Mutating a minibinder against pyridoxamine 5'-phosphate oxidase

The target is pyridoxamine 5'-phosphate oxidase from Chloroflexota.

Target sequence: MDSQLAAKLAQLIRSTRRASLGTLQNGGPFVSMILIAPSADLCNYYMHISRLAQHTQDITADPRVGLLFMEKDDGSADPQQLSRVSITGRAFEASSGDLDYSQAQSLYLERYPASAPYFTFPDFRLFRIKAEAGRFVAGFAKAINLTVEDLKQASQT

Starting binder sequence: GSEEKAVDTFVEQAELMVAKGFSEEEVDALANYIKFILDEMVDDRAAFLARFYRRVEAGGSEKSRELVEKIKERLR

This is the structural model for those sequences.
């Protein structure tokens, strides 16, 4: 992946706070909005979500997920020229006993400080989405399939 | 079902807050969480809230009443 595409990909992911989440509800698609916090290498994505929410119940039954990040549309350009990336992966609850839990919590709260009270709520749980593949569309005729290694390369820009 | 689990969850959280003390930010967070669940899965909002308030107030403390009043104010 060339360095300009890598930089655009990293900027799109890092600048996006609200992402679309796809989950499997009884084998069918369900789509919701989440606050997303990417890891430094762009290979893991954190969300802090309620056990009462449908997407949390879906993930507990089937961990397969998709994420969609879209460039903001201010209405000034052809919407099909706007960049977007789809990431597929699997979501698992991060255990509070895991060595990396406090790092993930800090990363999330650094980005979303107003969410701190929800970490005192027992039914809110931190989930980690581990990326497996993706597809980046940077504009017309600028589409590439992504491996985990491509995400890591993009993270170094 | 789901509404009963949600009332139980909110009562448990409110009781923890009463026992430990609570900030305005924690009250805001609980109120916002209740609003989200009311929108997502509750048919009779008034009945749901009445059950929640009654169960929290059954704790009998001034802090329980204070928390209920602060939640009511945010949900009006």
């Amino acid at each position: 992946m060339d360095s300009q595409l890598a930089a655009k990909l990293a900027q799109l992911i890092r600048s996006t706070r609200r992402a679309s989440l796809g989950t499997l509800q009884n084998g069918g698609p369900f789509v919701s909005m989440i606050l997303i916090a990417p890891s430094a290498d762009l290979c893991n994505y954190y969300m802090h979500i309620s056990r009462l929410a449908q997407h949390t119940q879906d993930i507990t039954a089937d961990p397969r997920v998709g994420l969609l990040f879209m460039e903001k549309d201010d209405g000034s350009a052809d919407p099909q020229q706007l960049s977007r990336v789809s990431i597929t992966g699997r979501a698992f609850e991060a255990s509070s006993g895991d060595l990396d839990y406090s790092q993930a919590q800090s990363l999330y709260l650094e980005r979303y400080p107003a969410s701190a009270p929800y970490f005192t709520f027992p039914d809110f749980r931190l989930f980690r989405i581990k990326a497996e593949a993706g597809r980046f569309v940077a504009g017309f005729a600028k589409a590439i399939n992504l491996t985990v290694e491509d995400l890591k390369q993009a993270s170094q820009t | 079902g789901s509404e009963e689990k949600a009332v139980d969850t909110f009562v448990e959280q409110a009781e923890l807050m009463v026992a430990k003390g609570f900030s305005e930010e924690e009250v805001d967070a609980l109120a916002n969480y209740i609003k989200f669940i009311l929108d997502e899965m509750v048919d009779d909002r008034a009945a749901f809230l009445a059950r929640f308030y009654r169960r929290v107030e059954a704790g009998g403390s001034e802090k329980s009443r204070e928390l209920v009043e602060k939640i009511k104010e945010r949900l009006r």

All structures and changes in binding are computed predictions, unconfirmed by measurement.

The starting binder is the initial working design. Its F36, on helix 2, grazes target A53. Does F36E give better predicted affinity? No, poorer. Glutamate makes no lasting target contact, which suggests that even a light nonpolar touch is useful here.

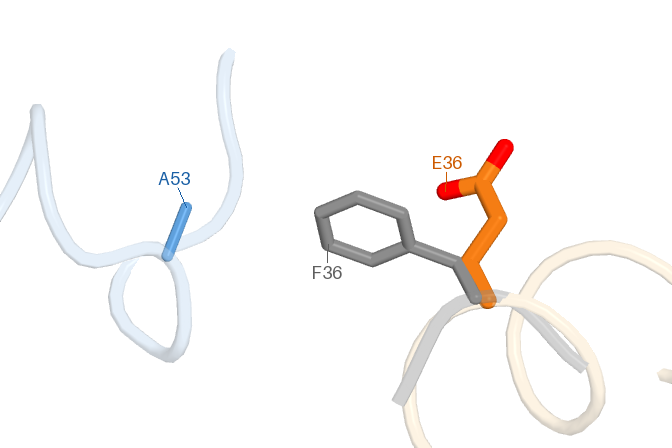
F36E near target A53, with the old side chain gray, the new one orange and target residues blue. The close-ups each come from a single predicted structure, whose polar contacts are dashed; the text goes by what most predictions agree on, which may be fewer bonds.

On helix 2, binder E25 brushes target P117, while A29 rests against target P117, Y118 and F121 and forms a backbone hydrogen bond to Y118. Is the E25P and A29F variant predicted to outperform the working design? No, it underperforms badly, and the model cannot place the binder with confidence. Phenylalanine may crowd the space that alanine fits, or proline may disturb the helix.

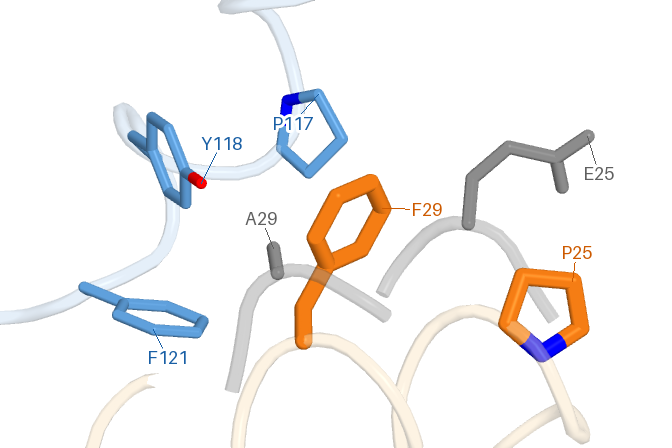
E25P and A29F near target P117, Y118 and F121.

Binder Y33, a helical turn beyond A29, hydrogen-bonds to target S50 and D123 and also lies against L52, F121 and F124. Is predicted binding lower or higher after A29W and Y33L? Much lower, again without a reliable docked position. Tryptophan adds bulk in a close fit, and leucine cannot make tyrosine's hydrogen bonds, so either could be responsible.

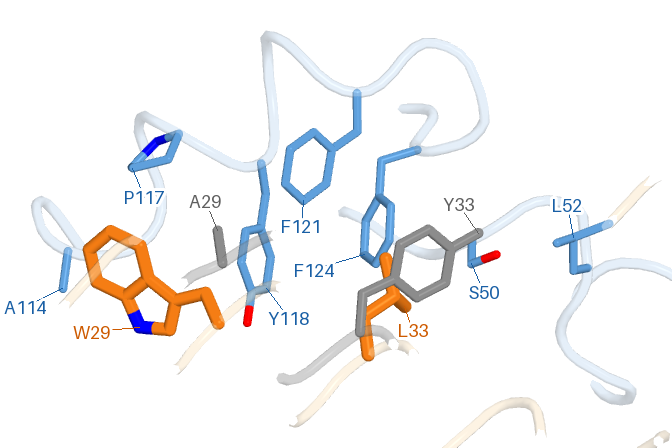
A29W and Y33L near target S50, L52, P117, Y118, F121 and F124.

Which direction does predicted affinity move with Y33M alone, which replaces that same hydrogen-bonding ring? Downward. Methionine lies against target S50, Y118 and F124, but both hydrogen bonds disappear, as does the one from binder A29 to Y118. Nonpolar packing alone seems insufficient at this partly polar site.

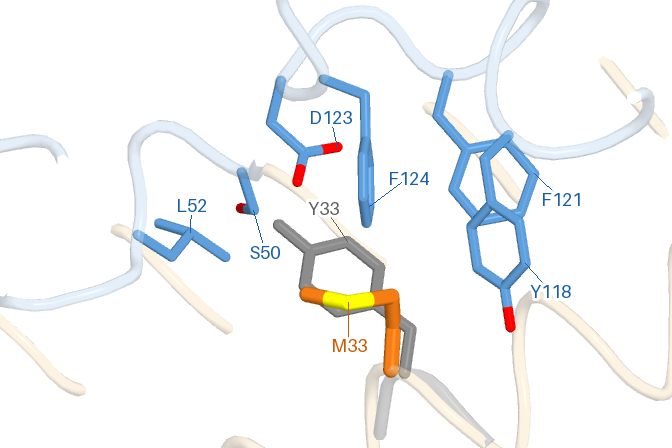
Y33M near target S50, Y118, D123 and F124.

Binder S2, at the start of helix 1, has no stable target contact, and Y33 still bonds to target S50 and D123. Do S2R and Y33H together give better predicted affinity? Yes, and this variant becomes the working design. Histidine keeps both hydrogen bonds and meets target F121 and F124, while arginine lightly reaches L52, Q54 and Q57. Binder E12 and Q13 also settle against target P122. A smaller polar ring may let the helices seat better, but the gain cannot be assigned to either mutation alone.

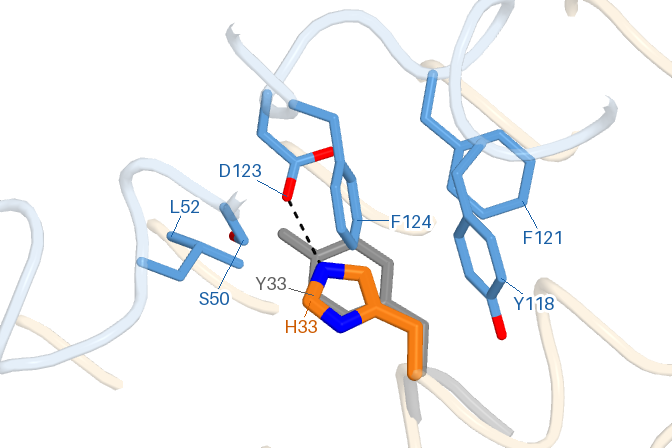
Y33H, from the S2R and Y33H variant, near target S50, F121, D123 and F124.

Binder E26, on helix 2, skims target P117 and F121, close to where A29 nestles. Is the E26V and A29I variant predicted to outperform the working design? No, it underperforms by a wide margin. Valine meets target F121 and isoleucine keeps alanine's three neighbors, while binder H33 loses F121. Every variant that enlarges position 29 has fared badly, which suggests crowding, although each carries a second mutation.

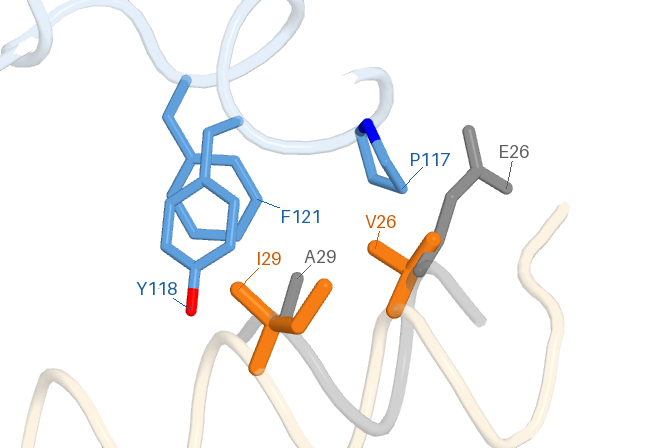
E26V and A29I near target P117, Y118 and F121.

Binder R2 lightly touches target L52, Q54 and Q57, and E25 does the same to P117. Is predicted binding lower or higher after R2K and E25D? Neither; it is essentially the same. Lysine still brushes Q54 and Q57, and aspartate P117. Both mutations preserve charge at the rim of the interface, which probably explains the tolerance.

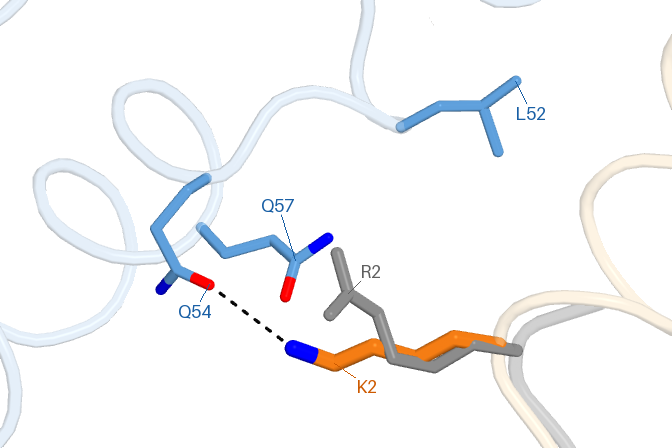
R2K, from the R2K and E25D variant, near target L52, Q54 and Q57.

Binder E40, on helix 2, hydrogen-bonds to the backbone of target Q54. Which direction does predicted affinity move with E40L? Sharply downward. Leucine finds no lasting contact, and binder H33 loses its bond to target S50. The glutamate may act as a polar anchor that keeps the helix aligned.

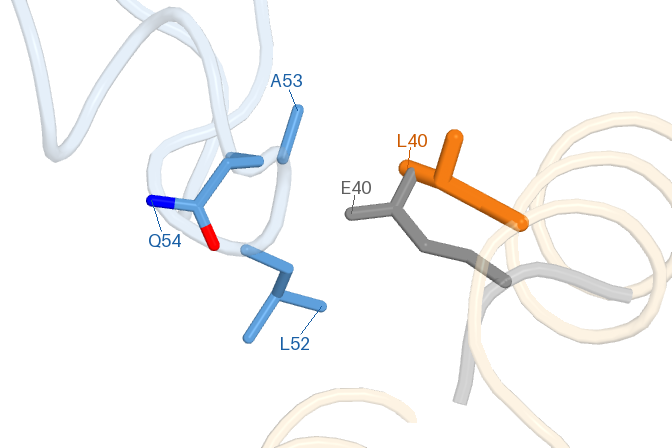
E40L near target L52, A53 and Q54.

On helix 1, binder E12 leans on target P122, and Q13 on F121 and P122. Do E12L and Q13R give better predicted affinity? No, far poorer. Leucine keeps P122, and arginine meets F121 and F124 and forms a salt bridge with D123. However, binder L30 and H33 lose target F121, and H33 loses its bond to S50. The long arginine may intrude on helix 2's contacts, though leucine's share is unknown.

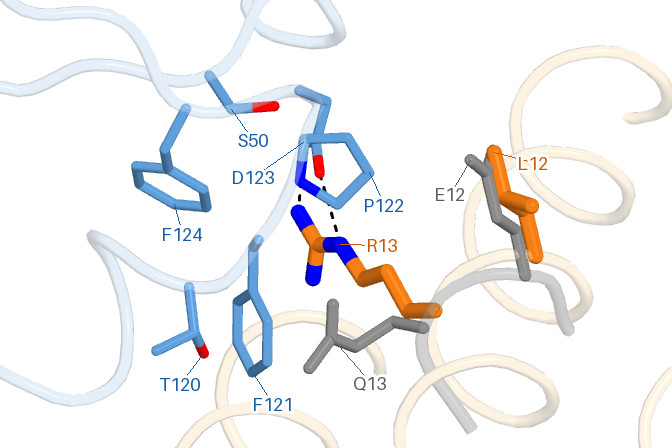
E12L and Q13R near target F121, P122, D123 and F124.

Binder N32, on helix 2, only grazes target Y118. Is the N32R variant predicted to outperform the working design? No, they perform alike, so N32 stays. Arginine adds a hydrogen bond to Y118, but at an exposed edge such a bond may be worth little more than those it could make with water.

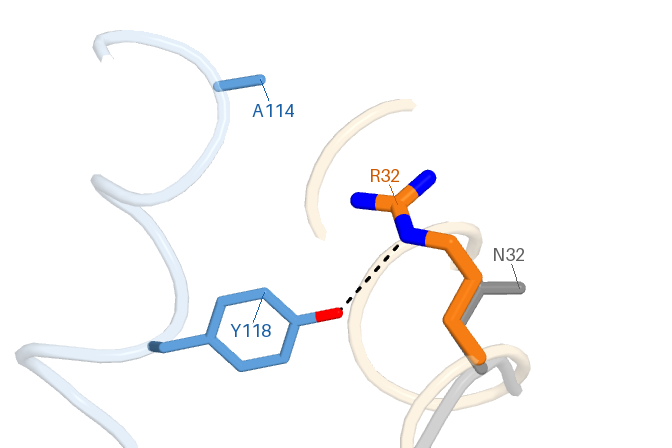
N32R near target A114 and Y118.

Binder L30, on helix 2, sits against the ring of target F121. Is predicted binding lower or higher after L30T? Lower. Threonine scarcely reaches the ring, and binder F10 loses contact with target L52. The shorter, more polar side chain probably leaves a hydrophobic surface poorly covered.

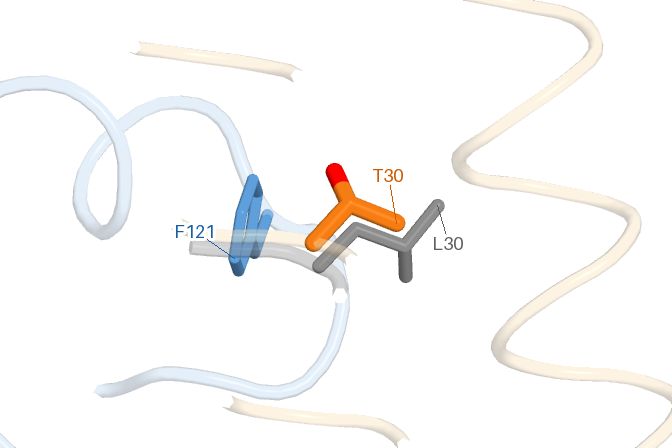
L30T near target F121.

Binder E25 has only its faint contact with target P117. Which direction does predicted affinity move with E25R? Nowhere; it stays about level. Arginine lies more fully against P117, yet with glutamate, aspartate and arginine all tolerated, charge seems unimportant here.

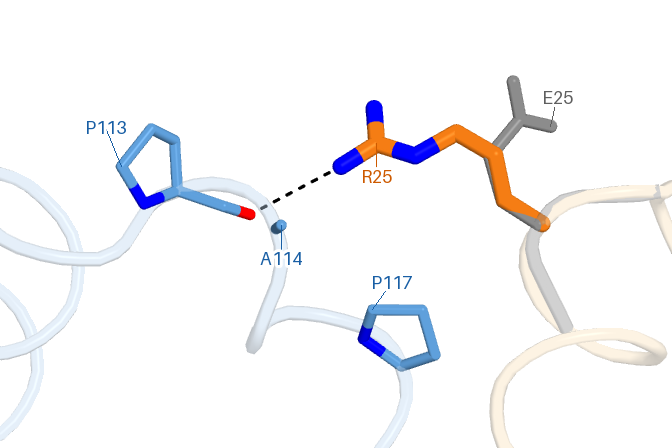
E25R near target P113, A114 and P117.

Binder A46, on helix 3, makes no persistent target contact. Does A46E give better predicted affinity? No, about equal affinity. Glutamate makes none either, as expected for a position away from the interface.

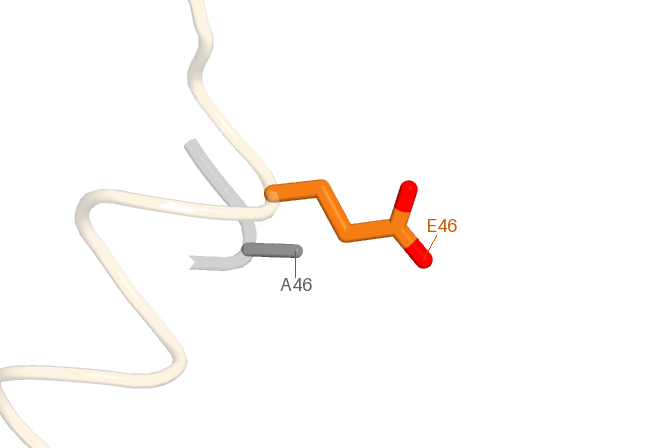
A46E, with no target residue close enough to be drawn.

The working design still has Q13 against target F121 and P122. Is the Q13T variant predicted to outperform it? Yes, by a large margin, and it becomes the new working design. Threonine keeps both neighbors, while binder H33 loses F121, so the contacts alone do not explain the gain. A compact side chain may fit this target loop more snugly, which would agree with the poor showing of the variant carrying arginine here.

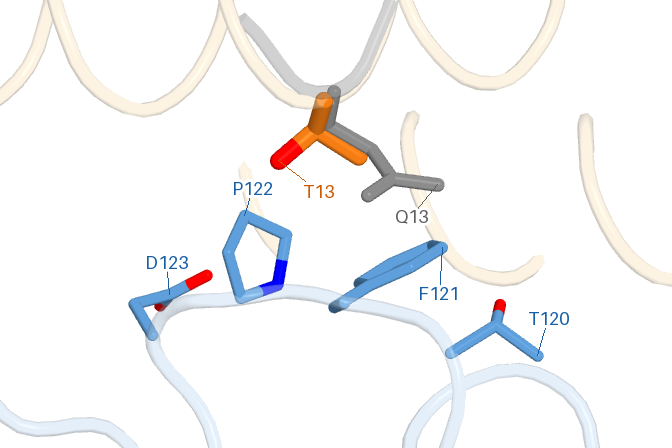
Q13T near target T120, F121, P122 and D123.

With T13 in place, binder N32 still just brushes target Y118. Is predicted binding lower or higher after N32R in this setting? Neither; it is essentially unchanged. The hydrogen bond to Y118 forms again, and again appears to add little.

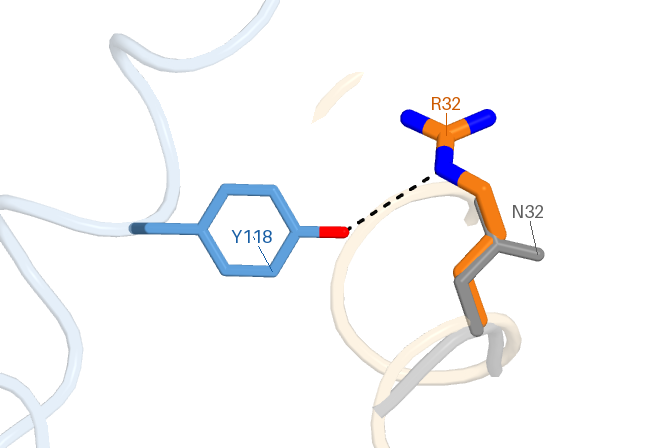
N32R near target Y118.

Binder L16, on helix 1, rests on target P122. Which direction does predicted affinity move with L16W? Downward. Tryptophan lies against target T120 instead, probably because its large ring cannot fit where leucine covers the proline.

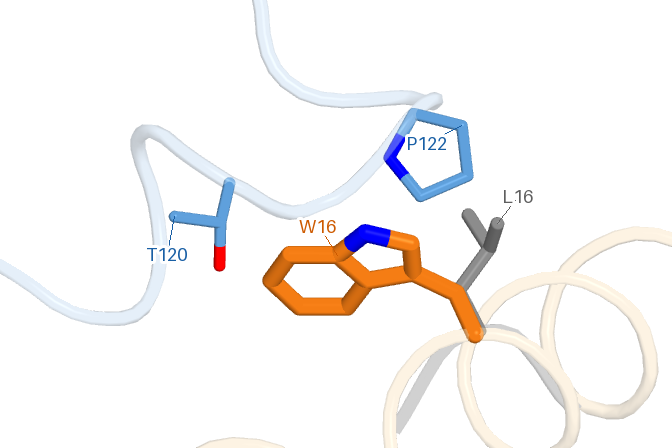
L16W near target T120 and P122.

The best design carries S2R, Q13T and Y33H. It has a confidently modelled interface and is predicted to bind far better than the starting binder.

Final binder sequence: GREEKAVDTFVETAELMVAKGFSEEEVDALANHIKFILDEMVDDRAAFLARFYRRVEAGGSEKSRELVEKIKERLR

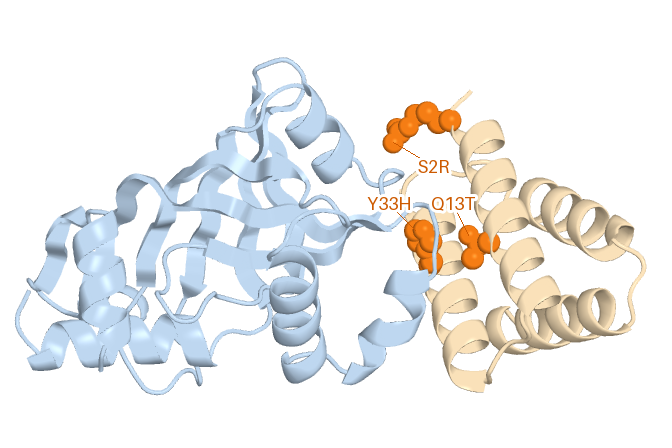
The final complex, with the target pale blue, the binder pale orange and the side chains that differ from the start shown as orange spheres.

The predictions favor a binder that closely covers two target patches, one from P117 to F124 and the other around S50 to Q54. On the first, they favor compact threonine at binder position 13, leucine at 16 against target P122, leucine at 30 against F121, and probably a small alanine at 29. On the second, binder A6, T9, F10 and I37 surround target L52, though none is varied here, and phenylalanine is preferred to glutamate at 36, beside A53.

Two polar positions also appear to matter. Binder position 33 does best with a ring that hydrogen-bonds to target S50 and D123, histidine in the best design, and position 40 favors glutamate over leucine near the Q54 backbone. Positions 25, 32 and 46 accept the charged replacements tried, and position 2 accepts lysine for arginine. The predictions argue against added bulk at 16 and probably at 13 and 29, against nonpolar replacements at 33 and 40, and against assuming that an extra hydrogen bond or salt bridge will improve the fit.